The target was a DUF4878 domain-containing protein from an unclassified Campylobacter, possibly just one domain of it. Its site combined helices, strands and loops, with aromatic and aliphatic side chains set among charged ones.

Target sequence: MKKLLSFATLAIMFVACGSDTPDVVVKKCYNAFFEGDAKQFAKCFYFQSEDERREYTKRLTEDLSYIKTKIVEKGGIKSIETNILDISESKAKVSSVITHNNGRTENHKMNLTKINNTWYMDEKF

Starting nanobody (VHH), numbered sequentially rather than by an antibody scheme: QVQLVESGGGLVQAGGSLRLSCAASGSIFNAFLMGWYRQAPGKQRELVAAIALVELTTYADSVKGRFTLSRDNAKNTVYLQMNSLKPEDTAVYYCNVFLKHRYWGQGTQVTVSS

Predicted complex (target, then binder):
């Protein structure tokens, strides 16, 4: 008896070969921001060199740690839900709904660009 | 390009109020941080107020209780309500937004006469 799961498992593995989708990237980046993780937050942007990313990370470490402290004082974040609004070969737009533990929500939109098969947050409009 | 349009500055008597606004004109850009800095003559630019999320605001000690910052993400706009103004609040006020880099407005003059 052949198991159909073997072919489905192989197909899933081939589909999972590649970078995160734009909505997953945005969710990870908001999580890094709320957790005060400057190293993971810096990975959300394209840098021409790792030295540049390391210097960016150093500049942000105290600011993000402080912001995390303020988020915790306000009760923290309950959930982040992201949806792709538009996507092309190299550009994407993602909407986010951030739900606070106090039940309030806020909406964000984010542009992304794909560089070397990796999606990054993009300041371009 | 990112363009910041500041408004609401001017001349006011001590004890008065002003409301500053800063909008990214024609943009759907939602920054991680938005806020206001100010620079008085002969002084360094200093933070006045910043907002990371609608409910997360930070104020300089000198303005707490007098200034209120709010953000409208749908309009990419940040507002600074300035009450009980004092002569020492006299400065050029600069809008600032942050995503990866910082962007600055051109500044708006606030002058508080005694």
């Amino acid at each position: 008896m052949k198991k159909l799961l073997s072919f489905a498992t192989l197909a899933i593995m081939f589909v999972a070969c590649g970078s995160d989708t734009p909505d997953v990237v945005v969710k990870k980046c908001y999580n890094a921001f709320f957790e005060g993780d400057a190293k993971q937050f810096a990975k959300c942007f394209y840098f021409q060199s790792e030295d540049e990313r390391r210097e960016y990370t150093k500049r942000l470490t105290e600011d993000l740690s402080y912001i995390k402290t303020k988020i915790v004082e306000k009760g923290g974040i309950k959930s982040i839900e992201t949806n792709i609004l538009d996507i092309s070969e190299s550009k994407a737009k993602v909407s986010s709904v951030i739900t606070h533990n106090n039940g309030r929500t806020e909406n964000h939109k984010m542009n992304l660009t794909k560089i070397n098969n990796t999606w990054y947050m993009d300041e371009k409009f | 390009q990112v363009q910041l349009v500041e408004s609401g500055g001017g001349l006011v008597q001590a004890g008065g109020s002003l409301r500053l606004s800063c909008a990214a004109s024609g943009s759907i850009f939602n920054a991680f941080l938005m806020g206001w800095y100010r620079q008085a003559p002969g002084k360094q630019r200093e933070l006045v107020a910043a907002i990371a999320l609608v409910e997360l605001t930070t104020y300089a000690d000198s303005v707490k209780g007098r200034f209120t910052l709010s953000r409208d993400n749908a309009k990419n706009t940040v507002y600074l309500q300035m009450n009980s103004l004092k002569p020492e609040d006299t400065a050029v006020y600069y809008c600032n937004v942050f995503l990866k880099h910082r962007y600055w407005g051109q500044g708006t003059q606030v002058t508080v006469s005694s």

Every structure and effect reported here was computed, not measured. Each step made replacements in the incumbent, the best design up to that point.

## Step 1: CDR1 and CDR3

The first replacements were F32M, L99T and K100R. Binder F32 had sat against target Y30, F33, F41, M110 and M121, L99 against target F45, M110 and E123, and K100 against target F45, F47, Y56 and E123.

Together they were a predicted downgrade to binding. M32 lost target M121, T99 lost F45 and M110, and R100 packed only against F47. New backbone hydrogen bonds to target R59 apparently did not offset the thinner packing.

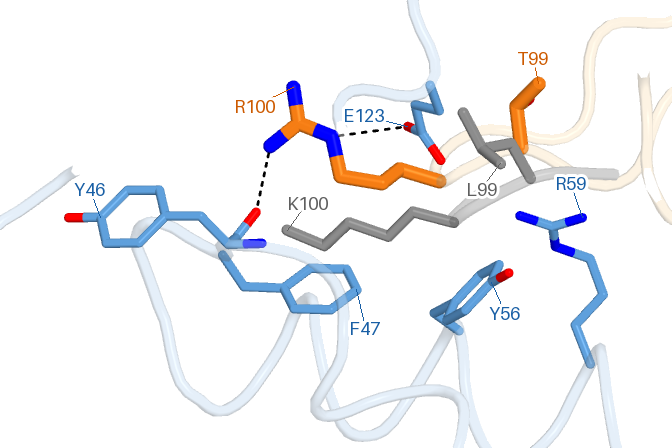
K100R and L99T near target Y46, F47, Y56, R59 and E123, with the old binder laid onto the new pose (old side chains gray, new orange, target blue). In every panel, a dashed line is a polar contact in that particular model; the text follows the consensus of the predictions, so the two can differ.

## Step 2: CDR2

V54G and L56I came next. Binder V54 had touched target E106 and bonded to it through its backbone, while L56 lay against target I67 and K70.

Computed against the incumbent, the outcome was positive for binding. The G54 backbone bonded to both target K74 and E106, and I56 added target I71. Glycine's flexibility may have let the loop settle closer, though neither replacement was tested alone. Both were carried forward.

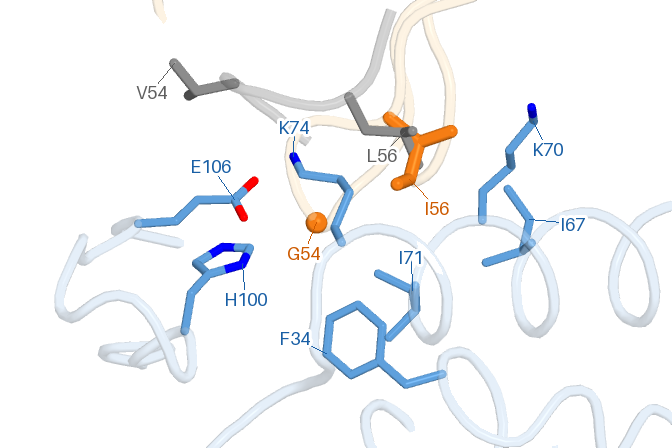
V54G and L56I near target I67, K70, I71, K74 and E106, with the old binder laid onto the new pose.

## Step 3: CDR2

This step paired A52R with L53H. Binder A52 had only grazed the target, whereas L53 nestled among target Y30, F33, F34, I98 and H108.

In the model, the pair seemed strongly unfavorable to binding. R52 reached target I67, and H53 hydrogen-bonded to target H108 but lost I98. Charged and polar groups probably suited this largely nonpolar patch poorly.

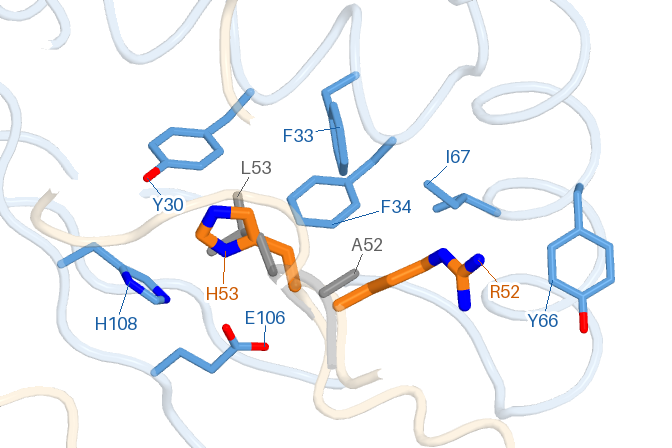
L53H and A52R near target Y30, F33, F34, I67 and H108.

## Step 4: CDR2 and CDR3

L53I was combined with L99K. Binder L53 had occupied its aromatic patch, and L99 by now touched only target E123.

The variant was predicted to bind about as strongly as the incumbent. I53 kept leucine's partners. K99 lay along target F45, M110 and F125 and bonded to the backbone of D122 and K124, but neighboring binder residues lost hydrogen bonds to target E123, perhaps cancelling the benefit.

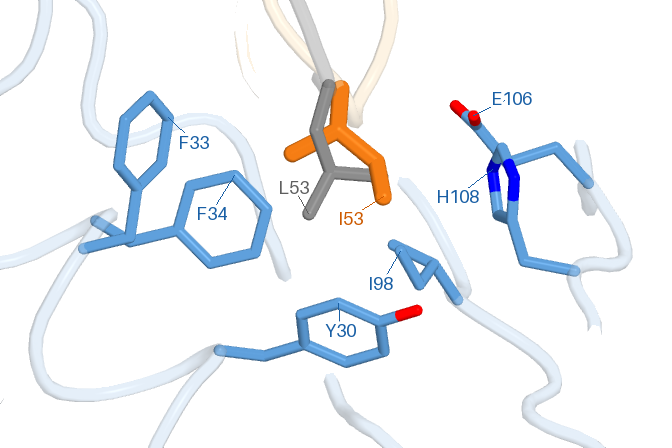
L53I near target Y30, F33, F34, I98 and H108.

## Step 5: CDR2 and CDR3

Here T57I accompanied L99K. Binder T57 had made no lasting target contact, and L99 had touched target E123.

Compared with the incumbent, this binder showed a large gain in predicted affinity. K99 packed against target M110, E123 and F125 and again bonded to the backbone of D122 and K124. The pose shifted, bringing binder L33 onto target I67 and I71. I57 had no stable contact either, so any contribution from it was probably indirect. Since L99K had also appeared in a neutral pair, the credit went to the combination, which became the incumbent.

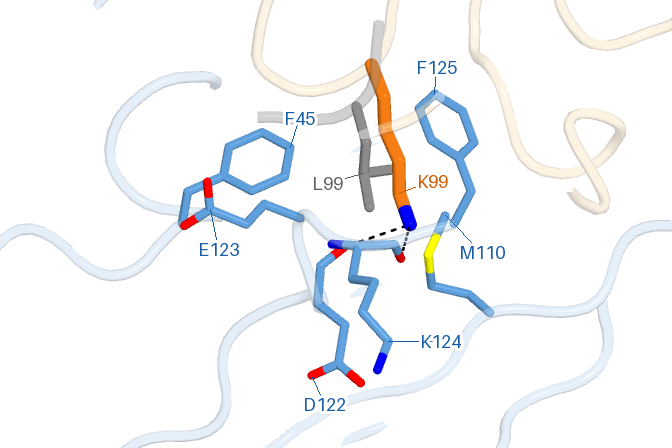
L99K near target F45, M110, D122, E123, K124 and F125.

## Step 6: CDR1 and CDR3

The replacements were F29N and K100M. The backbone of binder F29 had bonded to target H108. Binder K100 had lain among target F45, F47 and Y56, with a bond to the Y46 backbone and a salt bridge to E123.

The pair amounted to a modelled downgrade to binding. N29 kept its backbone bond. M100 preserved the packing but lost the Y46 bond and the salt bridge, suggesting that lysine's charged tip mattered as well as its hydrocarbon stem.

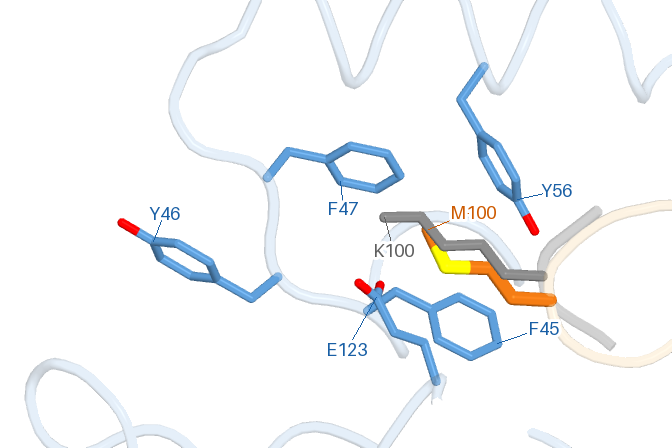
K100M near target F45, Y46, F47, Y56 and E123.

## Step 7: CDR1 and CDR2

N30Q, L33P and L53I went in together. Binder N30 had barely met the target, L33 had rested on target I67 and I71, and L53 had filled the patch around target F34.

The computed outcome was strongly negative for binding. No reliable pose emerged, so contacts could not explain it. Proline, which restricts the backbone and lacks an amide hydrogen, was a plausible suspect.

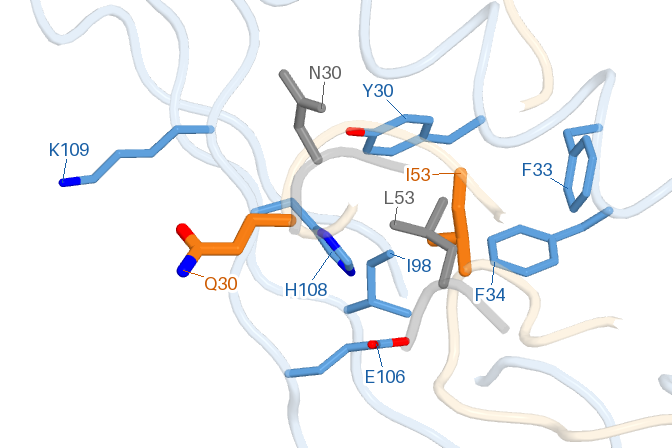
L53I and N30Q near target Y30, F33, F34, H108 and K109.

## Step 8: CDR1 and CDR2

This step tried F32L and E55Y. Binder F32 had contacted target Y30, F33, F41 and M121. Binder E55 had bonded through its backbone to target E106, with the two negative charges close together.

These replacements appeared strongly unfavorable to predicted binding. The pose shifted, and L32 kept only target F33 and F41. Y55 packed against target H100, E106 and H108 but lost the backbone bond. Its bulk may have displaced CDR2, though the smaller L32 could also have contributed.

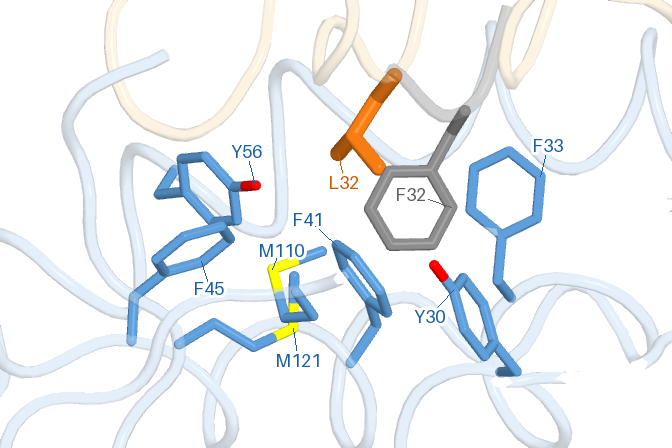
F32L near target Y30, F33, F41 and M121.

## Step 9: CDR3

F98Y, K99R and Y103E were introduced. Binder F98 had packed against target F33, F41, L60 and L64, K99 had bonded to the target's D122 and K124 backbone, and Y103 had touched target F125.

The variant was expected to bind far less strongly. In a shifted pose, R99 kept those bonds, but Y98 retained only target L60 and E103 had no consistent contact. Lost aromatic packing was the likely cost.

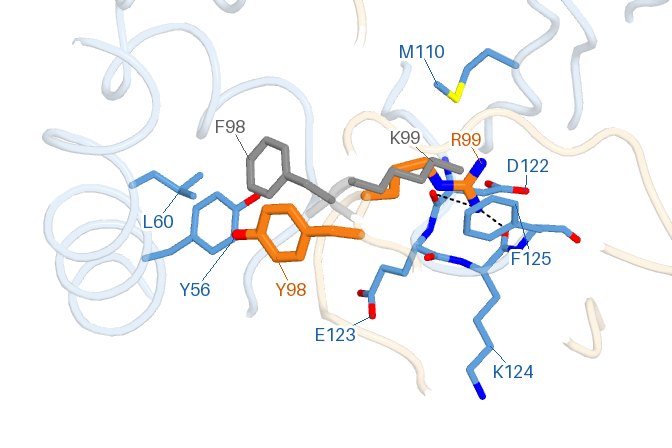
K99R and F98Y near target L60, M110, D122, K124 and F125.

## Step 10: CDR1 and CDR2

F29Y was paired with A50G. The backbone of binder F29 had bonded to target H108, and A50 had touched target I71.

Relative to the incumbent, the model indicated a loss of affinity. Y29 only brushed the target, and G50 lost its contact. Binder L33 and L47 also left target I71, so a looser hold on that helix may have contributed.

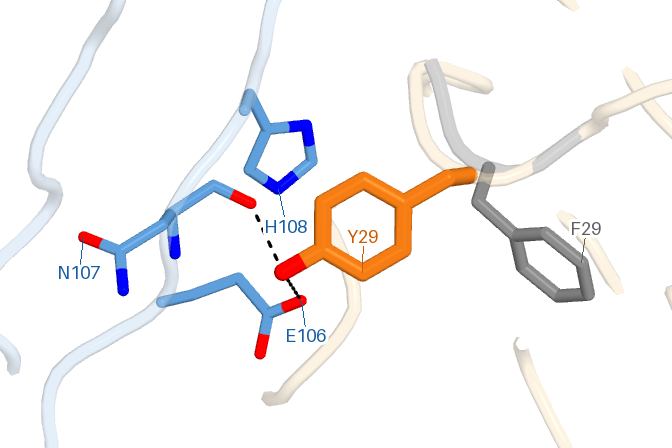
F29Y near target E106, N107 and H108.

## Step 11: CDR2

The replacements were L53I and E55G. Binder L53 had packed against target Y30, F33, F34, I98 and H108, and E55 had sat beside the like-charged target E106.

The pair was predicted to be neutral for binding. I53 kept the same partners, and G55 kept the backbone bond to target E106. Removing the charge clash was evidently not enough, and the incumbent stayed.

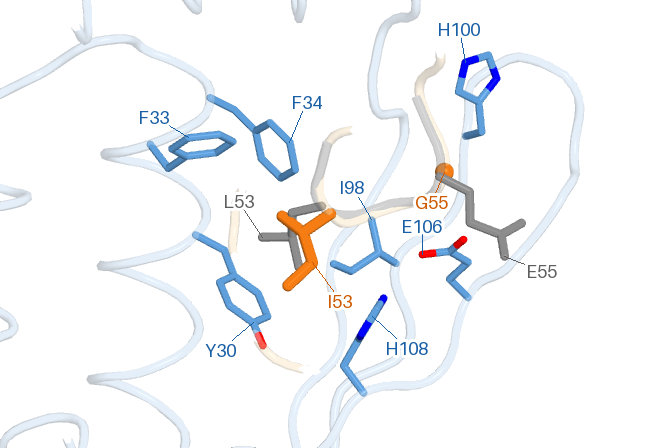
L53I and E55G near target Y30, F33, F34, I98, E106 and H108.

## Step 12: CDR1 and CDR2

F32Y, L53I and T58I were combined. Binder F32 and L53 had shared target Y30 and F33, while T58 had touched target I71 and bonded to its backbone.

The computed outcome was flat for binding. Y32 traded target M121 for F45, I53 lost target I98, and I58 packed against target K70 and I71 without the hydrogen bond. Gains and losses may have balanced.

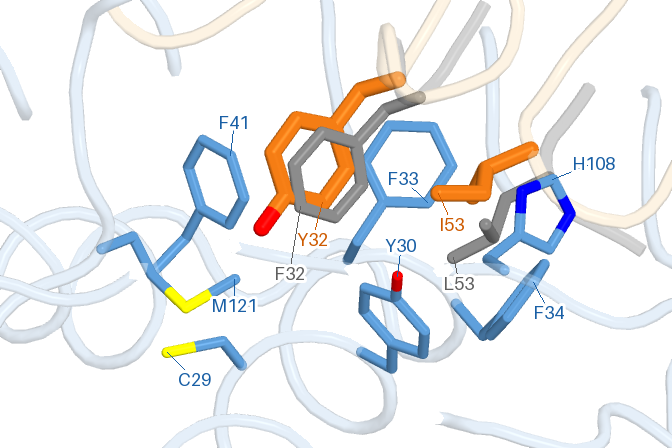
F32Y and L53I near target Y30, F33, F34, F41, H108 and M121.

## Step 13: CDR2

This step made A50H and I56M. Binder A50 had touched target I71, and I56 had lain among target V72, G75, I77 and H100.

In the prediction, the pair looked strongly unfavorable to binding. H50 made only glancing contact, and M56 kept target H100 but exchanged the rest for I71 and K74. Both the larger ring and the longer chain may have fitted poorly around the helix end.

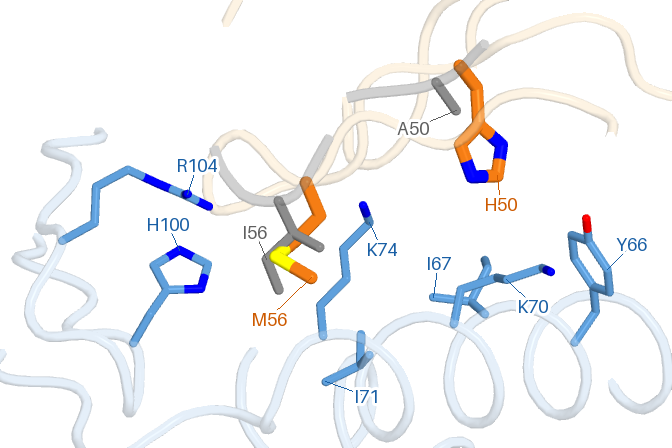
I56M and A50H near target Y66, I67, I71, K74 and H100.

## Step 14: CDR2

L53I, E55G and T58I went in together. Binder L53 had occupied the aromatic patch, E55 had faced target E106, and T58 had bonded to the backbone of target I71.

The variant was predicted to bind more strongly. I53 kept its packing, G55 kept its backbone bond, and I58 lay against target K70 and I71. Only T58I separated this design from step 11, so it supplied the gain in this background, probably through added nonpolar contact. Step 12 suggested that the benefit depended on context. All three replacements were carried forward.

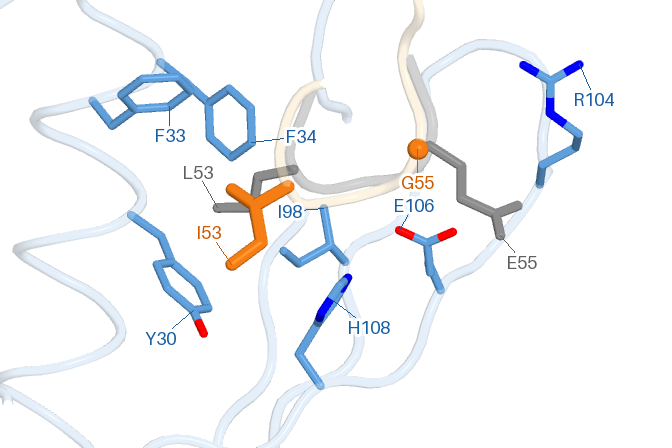
L53I and E55G near target Y30, F33, F34, I98, E106 and H108.

## Step 15: CDR1 and CDR3

F32L was paired with K99R. Binder F32 had contacted target Y30, F33, F41 and M121. Binder K99 had packed against target F45, M110 and F125 and bonded to the D122 and K124 backbone.

Against the incumbent, predicted affinity was essentially unchanged. L32 lost only target M121, and R99 reproduced lysine's contacts. The incumbent stayed, but this tolerance hinted that the other replacements in steps 8 and 9 had driven those losses.

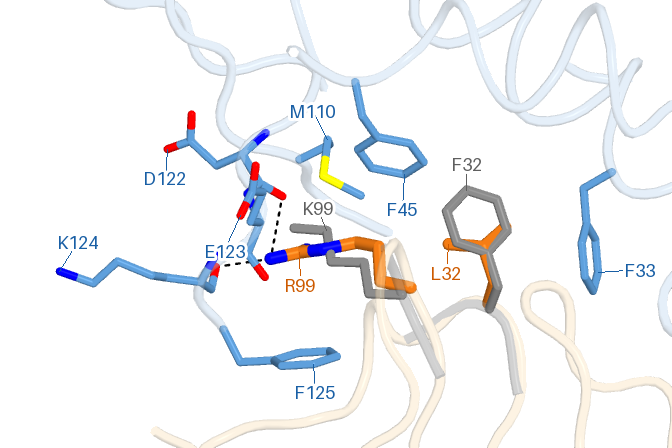
K99R and F32L near target F33, F45, M110, D122, K124 and F125.

## Step 16: All three loops

The replacements were I28L, G54N and V97I. Binder I28 and V97 had both touched target F125, and the G54 backbone had bonded to target E106 and H108.

The set was a computed downgrade to binding. L28 and I97 both lost target F125. N54 reached target F34 and I77 but gave up the backbone bonds. Even conservative replacements seemed able to disturb the fit, although none was isolated.

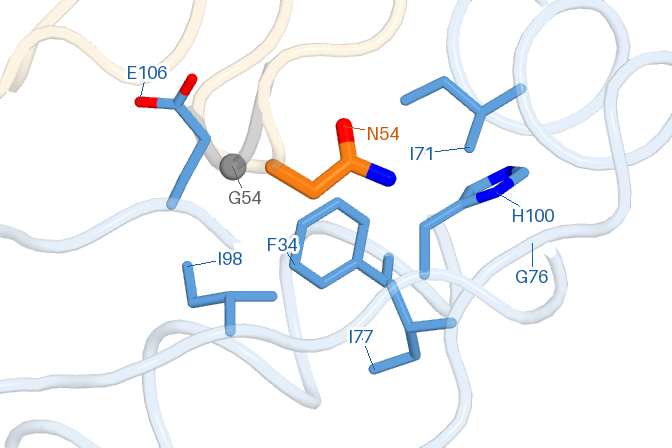
G54N near target F34, I77, H100 and E106.

## Step 17: CDR2 and CDR3

A52P, I58D and F98W were tried. Binder A52 had touched target F33, I58 target K70 and I71, and F98 target F41 and L60.

The modelled outcome was strongly negative for binding. P52 moved to target I67, D58 formed a salt bridge with target K70 but lost I71, and W98 spread along target L60, D63, L64 and I67 while losing F41. The new contacts apparently did not compensate for the lost packing or a proline-constrained loop.

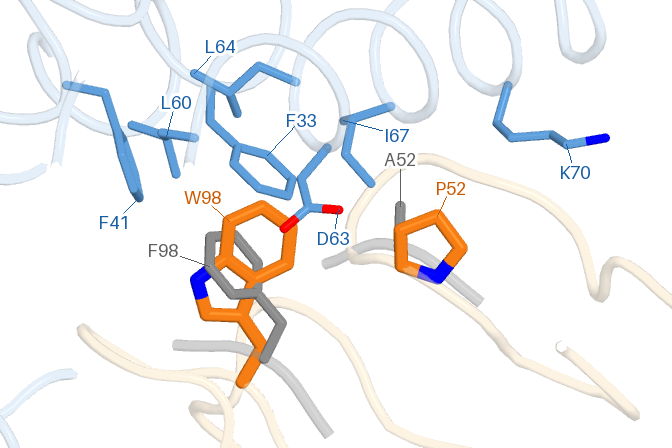
F98W and A52P near target F33, F41, L60, D63, L64 and I67.

## Step 18: CDR1 and CDR2

This step made F29W, L33W and G54E. Binder F29 had packed against target E106 and H108, L33 against target I67, and G54 had bonded through its backbone to target E106 and H108.

The combination seemed strongly unfavorable to predicted binding. W29 moved to target K109, W33 kept target I67, and E54 lost its bonds. Other CDR1 residues slipped off target F125. Extra bulk and a negative charge near target E106 were both plausible causes.

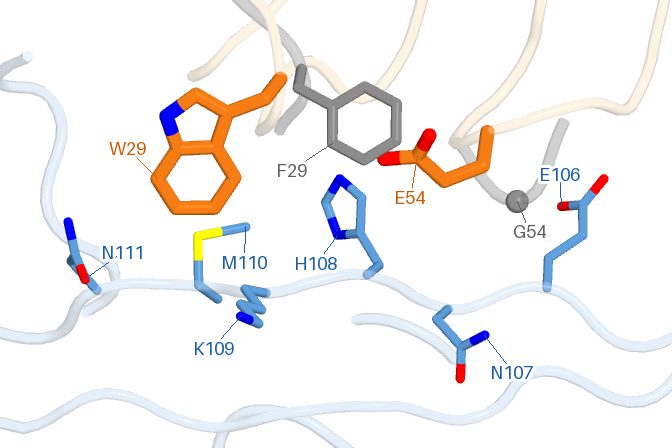
G54E and F29W near target E106, H108 and K109, with the old binder laid onto the new pose.

## The final design

The best design came from step 14 and carried L53I, V54G, E55G, L56I, T57I, T58I and L99K. It had a confidently modelled interface and was predicted to bind far better than the start.

Final sequence: QVQLVESGGGLVQAGGSLRLSCAASGSIFNAFLMGWYRQAPGKQRELVAAIAIGGIIIYADSVKGRFTLSRDNAKNTVYLQMNSLKPEDTAVYYCNVFKKHRYWGQGTQVTVSS

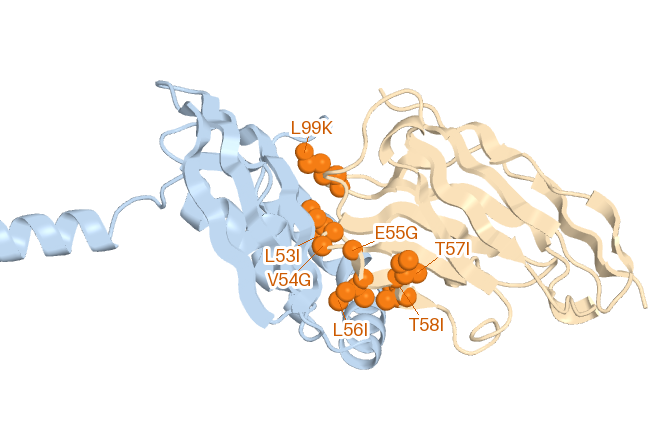
The whole final complex, with the target pale blue, the binder pale orange and side chains that differ from the start as orange spheres.

The predictions favored nonpolar side chains at binder 32, 53 and 98, against the target surface formed by Y30, F33, F34, F41 and L60. Leucine or tyrosine was tolerated at 32, leucine or isoleucine suited 53, and phenylalanine remained preferred at 98. In CDR2, they favored glycine at 54, and accepted it at 55, for backbone bonding to target E106. Isoleucines at 56 and 58 covered the region around target I71.

In CDR3, they favored long, positive side chains: lysine or arginine at 99 to reach the target's D122 and K124 backbone, and lysine at 100 to lie among its aromatics and pair with E123. Binder I28, V97 and Y103 helped enclose target F125. The combinations to avoid, by these predictions, put proline at 33 or 52, bulky residues at 50 or 52, a larger side chain at 54, or polar groups in place of nonpolar packing.